Side-chain preferences of a minibinder for a DUF3168 domain-containing protein

A loop phenylalanine, the second of an adjacent pair, stood out at the site on this target, a DUF3168 domain-containing protein from Gammaproteobacteria. A short strand bearing a tyrosine led into the pair, and a proline and two acidic residues followed further along the loop.

Target sequence: MIEENFIRFLSSAFPSVPVYSFFIPEDAPSPAFCIENAGYGVAVARYNNKNVSNRTIKLTVSSKNVSDIYNDLDLRKYIENTNTVGELTVLGMKINTFSDNFVPELKIYERTYNVSVKLTETQTNLGD

Starting binder, a helical design of 80 residues: DPERRELKEAMRALYDAARRAREGEAVSQEEILRLARRLHRAMRRLGSDLGWVFEENLRRNGALDEVVRIYRRVREEVES

Modelled complex:
């Protein structure tokens, strides 16, 4: 699953930051990442006899410290300059957009990125 | 998606139980074991191999050592 490989990627790149799936639990530390699959790509092109597909990942950065949100240069560089996501080789990744949110009850800042990942799939009968 | 919903709910249930135990509630070893088995069953149904990530997240959340040990035992039991 692309989510699992993206978690492996973030855990390797930022070993001191926990990476959660689906949601960030109430007692998570700051900062934290959360990964959610925002879309399952359909093959949209062919390249070197392989299908090319896009996958969309919702990446949330959560922190009680707003500086963890606004100082995202390293995160953007890691995402945009790698061709390996966990065990997957990818054509590339791109941050399309982001949005910010503040959770007043918990005094937590969040930034959510829409990340696209371009993959190739085999020419043989494509499964799920 | 009922399988993804079940995985999410199983994760939430075990995070909540671990938090309650840390906060001093009486959470039995049997309940933790049941919740860990529920979670690993849900992961297996989706072909997930991220049981180790959940263990690390429990530690990062400050879960009691006993809770982490029970989770790990179930994970190793399922993966053998």
């Amino acid at each position: 699953m692309i989510e699992e490989n993206f978690i492996r990627f973030l855990s390797s790149a930022f070993p001191s930051v926990p990476v959660y799936s689906f949601f960030i639990p109430e007692d998570a530390p700051s900062p934290a990442f959360c990964i959610e699959n925002a879309g399952y790509g359909v093959a949209v092109a062919r390249y070197n006899n392989k299908n090319v597909s896009n996958r969309t990942i919702k990446l949330t950065v959560s922190s009680k410290n707003v500086s963890d949100i606004y100082n995202d240069l390293d995160l953007r560089k890691y995402i945009e300059n790698t061709n390996t996501v966990g065990e997957l080789t990818v054509l590339g990744m791109k941050i399309n957009t982001f949005s910010d949110n503040f959770v007043p009850e918990l005094k937590i800042y969040e930034r959510t990125y829409n990340v696209s990942v371009k993959l190739t799939e085999t020419q043989t009968n494509l499964g799920d | 998606d009922p399988e993804r919903r079940e995985l999410k709910e199983a994760m939430r249930a075990l995070y909540d139980a671990a938090r309650r135990a840390r906060e001093g509630e009486a959470v039995s070893q049997e309940e933790i074991l049941r919740l860990a088995r529920r979670l690993h069953r849900a992961m297996r149904r989706l072909g997930s191999d991220l049981g180790w990530v959940f263990e690390e997240n429990l530690r990062r959340n400050g879960a009691l050592d006993e809770v982490v040990r029970i989770y790990r035992r179930v994970r190793e039991e399922v993966e053998s």

In the starting complex, binder helix 1 lay across target Phe22 and Phe23 and reached Asp27. Helix 3 met the target strand at Val19 and Tyr20, while the binder loop preceding it faced target Glu4, Ile7 and Arg8. All structures and outcomes here were computed, and none was tested experimentally. Each variant carried one mutation in the template, meaning the best binder up to that point, and was compared with it.

1. The mutation p.Asn57Arg replaced a helix 3 asparagine that hydrogen-bonded to the backbone of target Val19 and rested against Tyr20. Predicted binding was greatly reduced, and the binder could no longer be placed reliably on the target. A short amide suits a close approach to a strand backbone, and arginine was probably too long to reproduce that geometry.

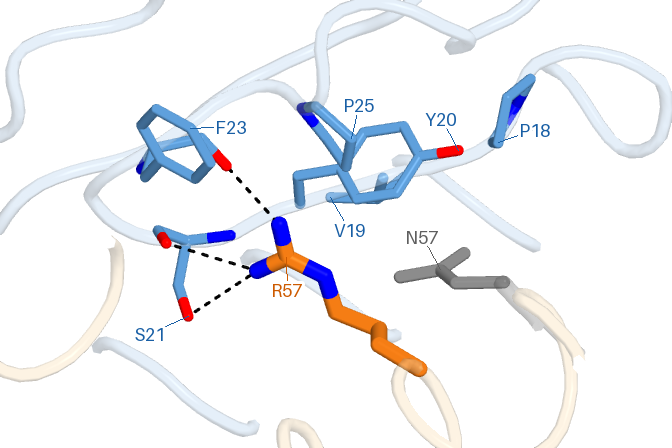
The site of p.Asn57Arg, with the old side chain in gray, the new one in orange and target residues, including Val19 and Tyr20, in blue. The close-ups each come from a single predicted structure, whose polar contacts are dashed; the discussion ignores those that don't recur across predictions.

2. At the binder's C-terminus, p.Ser80Arg changed a serine with no persistent target contact. The mutation was computed to be favorable and entered the template. The arginine made no lasting contact either, so the interface offered no explanation for the gain.

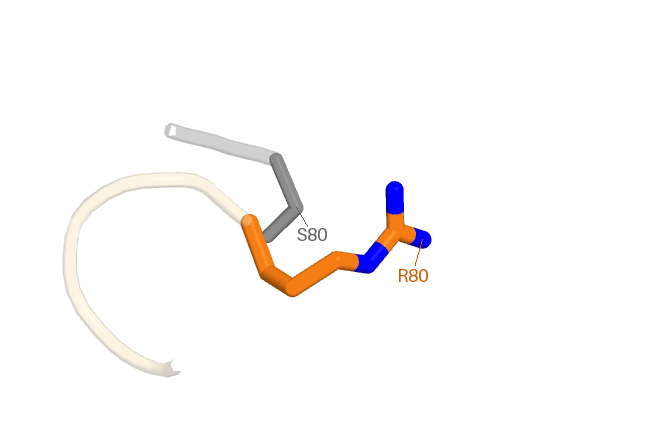
The site of p.Ser80Arg, with no target residue near enough to draw.

3. In helix 1, p.Tyr15Leu removed a ring that lay against target Tyr20, Phe23 and Pro25. This was expected to reduce affinity sharply, and no well-defined complex emerged. Aromatic and proline rings pack well against a flat partner, and leucine, although hydrophobic, presumably lacked the shape and reach to span them.

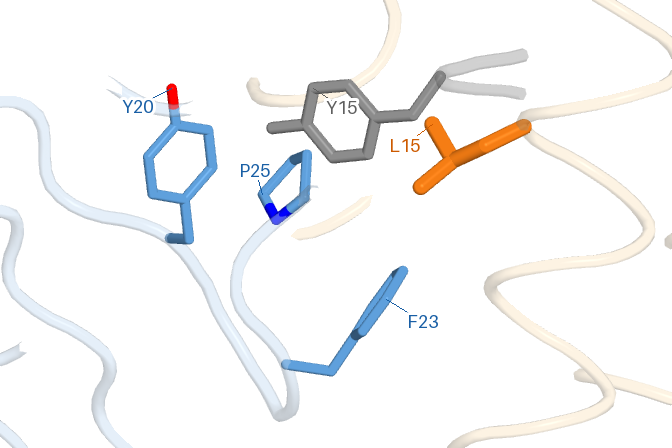
The mutation p.Tyr15Leu beside target Tyr20, Phe23 and Pro25.

4. With p.Asn61Met, helix 3 exchanged an amide that hydrogen-bonded to target Tyr20 and Asp27 for a flexible, nonpolar side chain. Predicted binding was essentially unchanged, and the template was kept. Methionine found no steady partner, and the binder shifted. Its Arg4 traded a salt bridge with target Glu3 for one with Glu36 and gained a hydrogen bond to the target backbone at Asn37. Binder Lys8 left target Phe23 and also paired with Glu36, while binder Tyr15 lost touch with target Tyr20. The new polar contacts may have offset the losses.

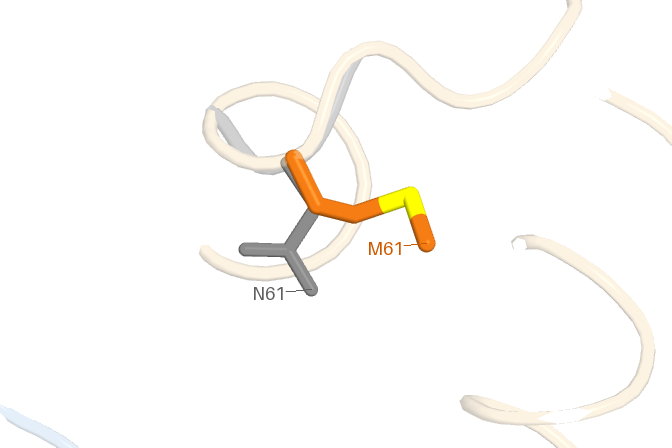
The site of p.Asn61Met, with the old binder laid onto the new pose and no target residue close enough to show.

5. The helix 1 lysine changed by p.Lys8Trp lay along target Phe22 and Phe23. The substitution was computed to be strongly unfavorable and left the binder's position uncertain. Lysine can lay its methylene groups on aromatic rings while keeping its charge in water, an arrangement that a bulky, neutral indole probably could not imitate.

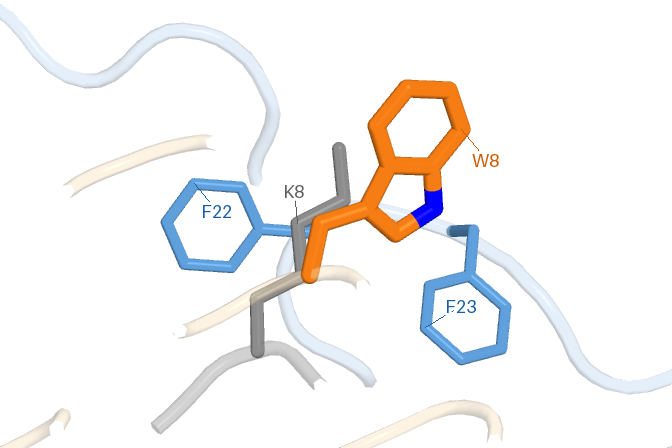
The mutation p.Lys8Trp beside target Phe22 and Phe23.

6. In p.Asn61His, an imidazole took the place of the helix 3 amide bonded to target Tyr20 and Asp27. Predicted binding was severely reduced, with no dependable bound arrangement. Histidine can also donate and accept hydrogen bonds, but its ring may have misplaced those groups while lacking the flexibility of methionine.

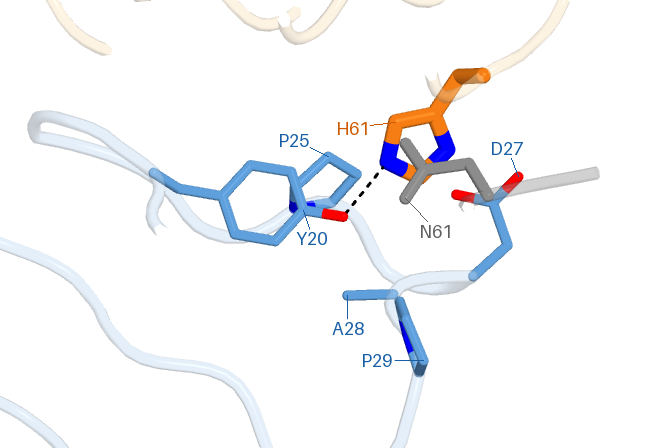
The mutation p.Asn61His near target Tyr20, Pro25 and Asp27.

7. The mutation p.Val74Ala shortened a helix 4 residue that had no regular contact with the target. It was expected to enhance affinity and joined Arg80 in the template. Alanine likewise stayed out of the interface. A subtle change in the binder's own helix was conceivable, since alanine favors helices more than valine does, but the contacts did not account for the result.

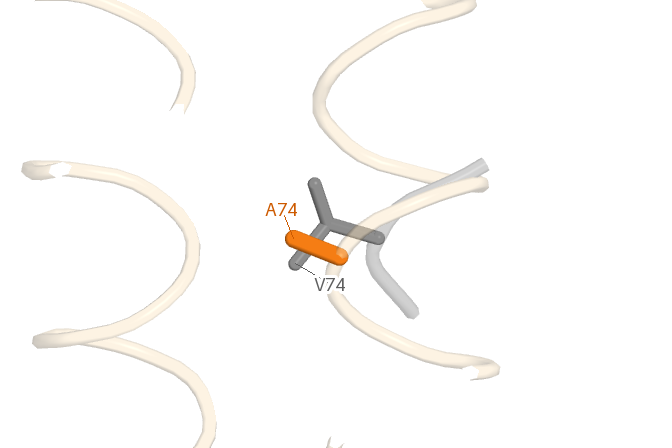
The site of p.Val74Ala, with no target residue within drawing distance.

8. In helix 3, p.Asn57Tyr put an aromatic ring where the amide had met the target's Val19 backbone and Tyr20. This was computed to be highly unfavorable, and the complex became poorly defined. Any stacking on Tyr20 apparently could not replace a compact hydrogen bond to the strand.

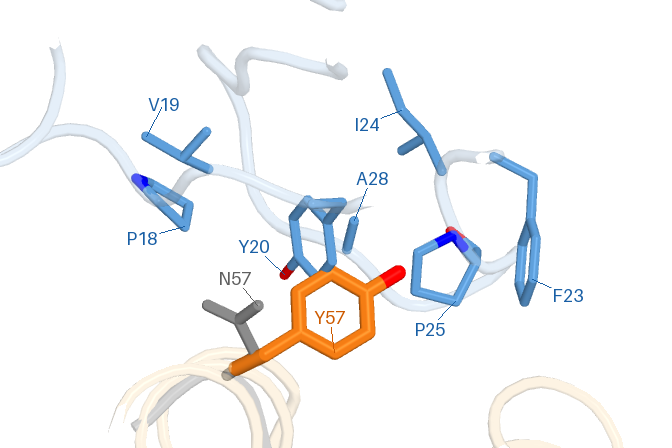
The p.Asn57Tyr variant laid onto the earlier design's pose, near target Pro18, Val19 and Tyr20.

9. The arginine replaced in p.Arg12His sat in helix 1 and leaned on target Phe23. Predicted binding was much reduced, and no credible docking remained. Histidine, shorter and mostly neutral, probably could not cover the phenyl ring as the long, cationic arginine had.

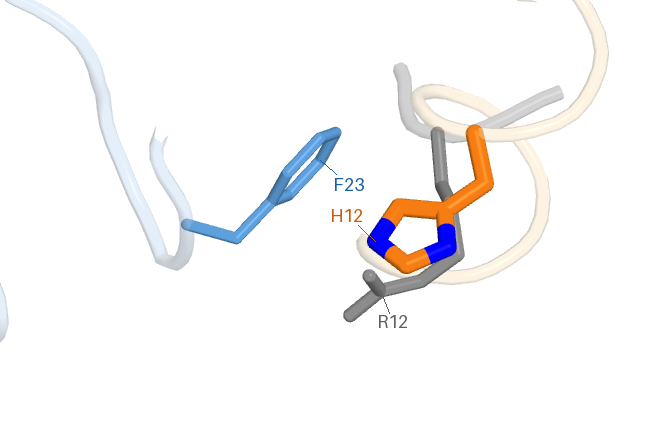
The mutation p.Arg12His beside target Phe23.

10. Further along helix 1, p.Arg22Trp replaced an arginine that touched target Asp27 and formed a salt bridge with it. The change was expected to reduce affinity greatly, and the binder had no settled position. Tryptophan offered the carboxylate no countercharge, which was the likely cause, although its bulk may have contributed.

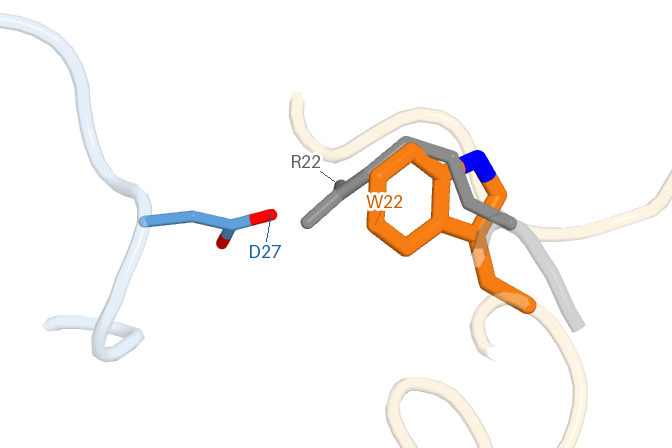
The mutation p.Arg22Trp beside target Asp27.

11. The mutation p.Asn61Lys brought a positive charge to the helix 3 position that bonded to target Tyr20 and Asp27. It was computed to be very unfavorable. No trustworthy complex formed, despite the prospect of pairing with the aspartate. Lysine may have overreached, and unlike the amide, its charged tip could not accept a hydrogen bond.

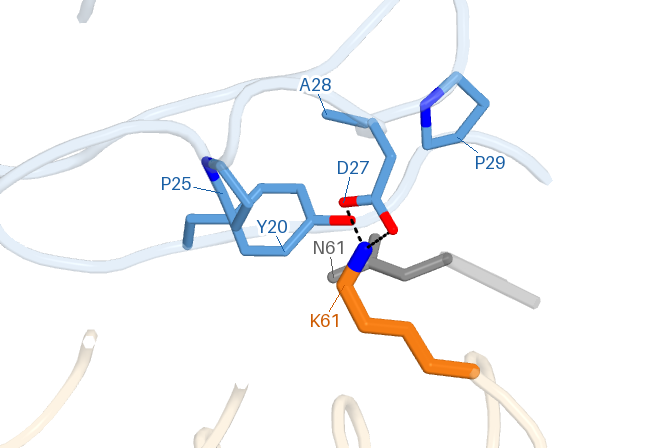
The mutation p.Asn61Lys near target Tyr20, Asp27 and Pro29.

12. On the template that now included Ala74, p.Tyr15Leu again replaced the helix 1 ring lying among target Tyr20, Phe23 and Pro25. Predicted binding was once more sharply reduced, with no clear binding mode. The helix 4 mutation evidently had not eased the dependence on this tyrosine.

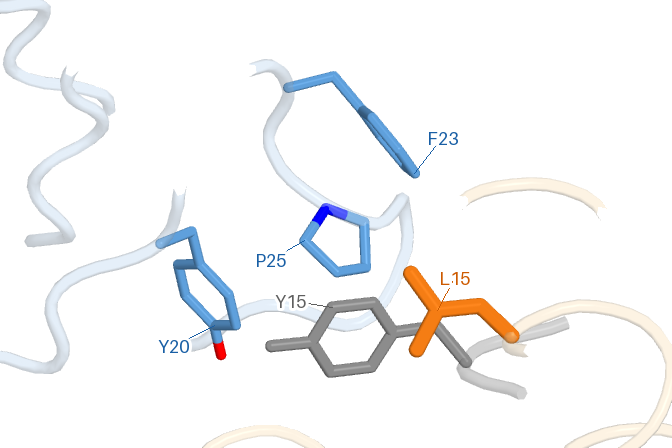
The mutation p.Tyr15Leu with target Tyr20, Phe23 and Pro25.

13. With p.Asn57Ile, a branched hydrocarbon replaced the helix 3 amide next to target Val19 and Tyr20. This was expected to reduce affinity severely, and the binder's placement was unreliable. Isoleucine is much closer to asparagine in size than arginine or tyrosine is, so loss of the backbone hydrogen bond seemed a better common explanation than bulk alone.

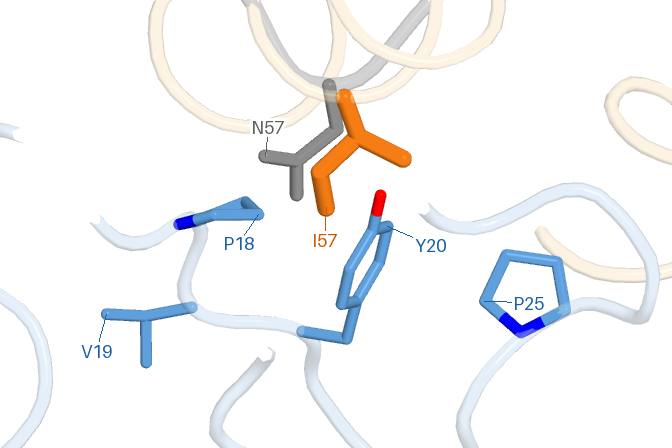
The p.Asn57Ile variant laid onto the earlier design's pose, near target Pro18, Val19, Tyr20 and Pro25.

14. The mutation p.Arg12Glu reversed the charge of the helix 1 residue resting on target Phe23. The reversal was computed to be strongly unfavorable and gave no convincing complex. A shorter, anionic side chain was probably a poor partner for the electron-rich ring, particularly on a target that was acidic overall.

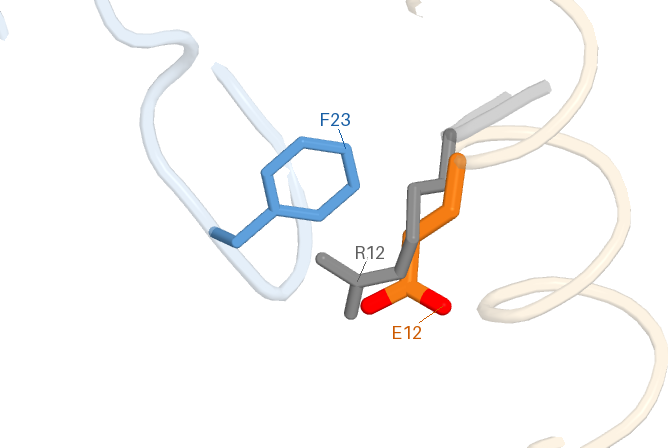
The mutation p.Arg12Glu beside target Phe23.

15. In p.Arg22Lys, an amine replaced the helix 1 guanidinium paired with target Asp27. Predicted binding was improved, and the mutation was carried forward with Ala74 and Arg80. Lysine retained both the packing and the salt bridge to Asp27. Set beside the tryptophan variant, this suggested that positive charge mattered here, though the contacts did not reveal why lysine outdid arginine.

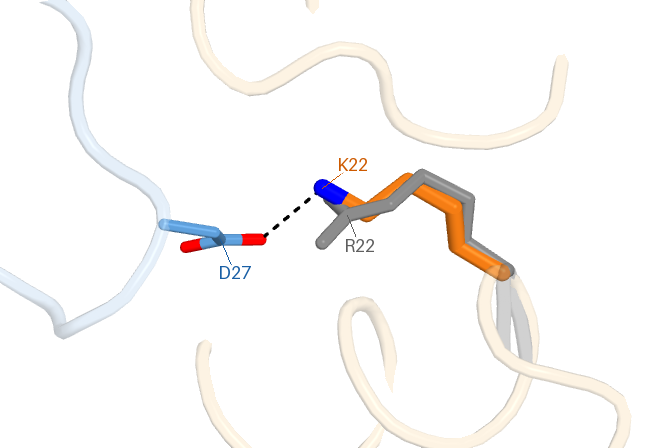
The mutation p.Arg22Lys beside target Asp27.

16. The mutation p.Arg12Trp set a large aromatic group where the helix 1 arginine touched target Phe23. It was expected to reduce affinity by a wide margin, and no bound orientation could be trusted. With histidine and glutamate faring similarly, the position seemed to need arginine's combination of length, flexibility and positive charge.

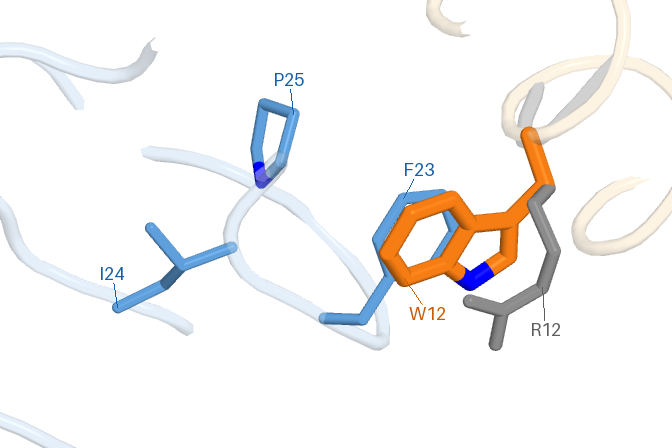
The p.Arg12Trp variant laid onto the earlier design's pose, near target Phe23, Ile24 and Pro25.

17. In helix 1, p.Lys8Leu substituted an aliphatic residue for the lysine lying on target Phe22 and Phe23. Predicted binding was greatly reduced. Leucine still touched both rings, so the contacts did not explain the loss. Since tryptophan had also done poorly, the lysine's charge or flexibility may have counted for more than added hydrophobicity.

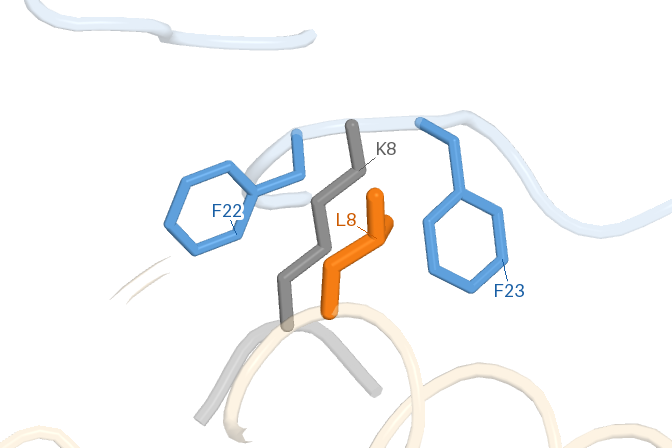
The mutation p.Lys8Leu beside target Phe22 and Phe23.

18. The helix 3 asparagine replaced in p.Asn61Tyr both nestled against and hydrogen-bonded to target Tyr20 and Asp27 in this template. The mutation was computed to be highly unfavorable, leaving the complex unresolved. As with histidine, a rigid ring was probably hard to fit into the space the amide had occupied.

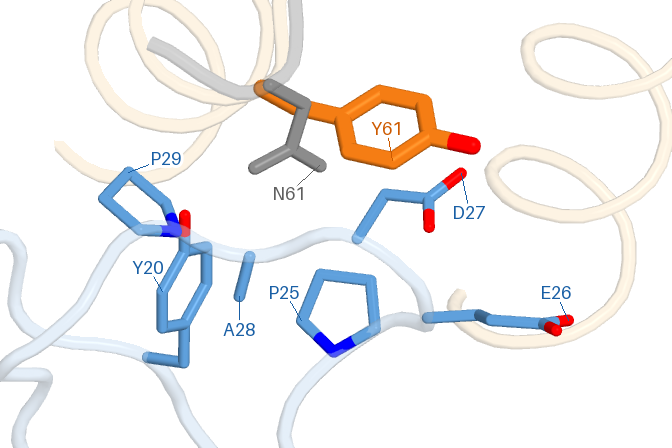
The mutation p.Asn61Tyr near target Tyr20, Glu26 and Asp27.

19. With p.Asn61Glu, a carboxylate replaced the same amide between target Tyr20 and Asp27. Predicted binding was steeply reduced, and the binder adopted no definite position. Repulsion from Asp27, together with disrupted hydrogen bonding, was a plausible reason.

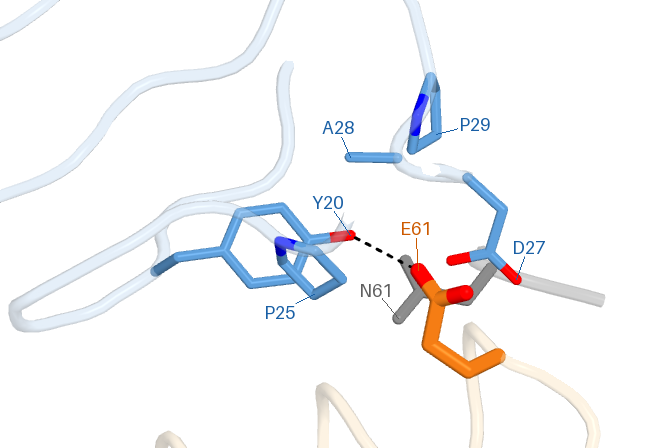
The mutation p.Asn61Glu near target Tyr20, Pro25 and Asp27.

The best design combined p.Arg22Lys, p.Val74Ala and p.Ser80Arg. Its predicted binding was greatly improved over the start, and its interface was modelled with confidence.

Final sequence: DPERRELKEAMRALYDAARRAKEGEAVSQEEILRLARRLHRAMRRLGSDLGWVFEENLRRNGALDEVVRIYRRAREEVER

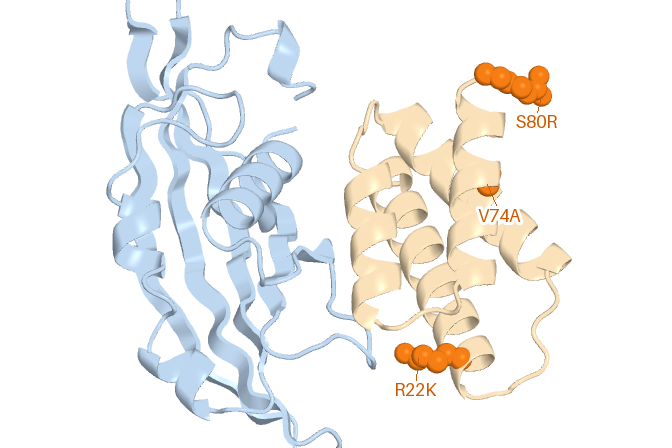
The whole final complex, with the target in pale blue, the binder in pale orange and the side chains that differ from the start as orange spheres.

Along helix 1, the predictions favored an aromatic ring at binder position 15, against target Tyr20, Phe23 and Pro25, and long cationic side chains around the phenylalanine pair, namely Lys8 and Arg12. Binder Leu7 and Met11 added nonpolar packing there but were never varied. At the acidic end of the target loop, the preference was for a positive charge at binder position 22, with lysine ahead of arginine opposite target Asp27. Binder Arg19, also untested, paired with target Glu26 in the final model.

On helix 3, the predictions favored small amides: Asn57 for the target's Val19 backbone, and Asn61 for its Tyr20 and Asp27. Methionine was the only alternative tolerated at position 61, and it came with a shifted binder and no gain. Binder Ala74 and Arg80 were preferred without steadily touching the target. The changes to avoid, on this computed evidence, were rings or charges in place of either amide, isoleucine at 57, leucine at 15, and loss of the flexible, positively charged side chains at 8, 12 and 22, even where the target surface opposite was aromatic.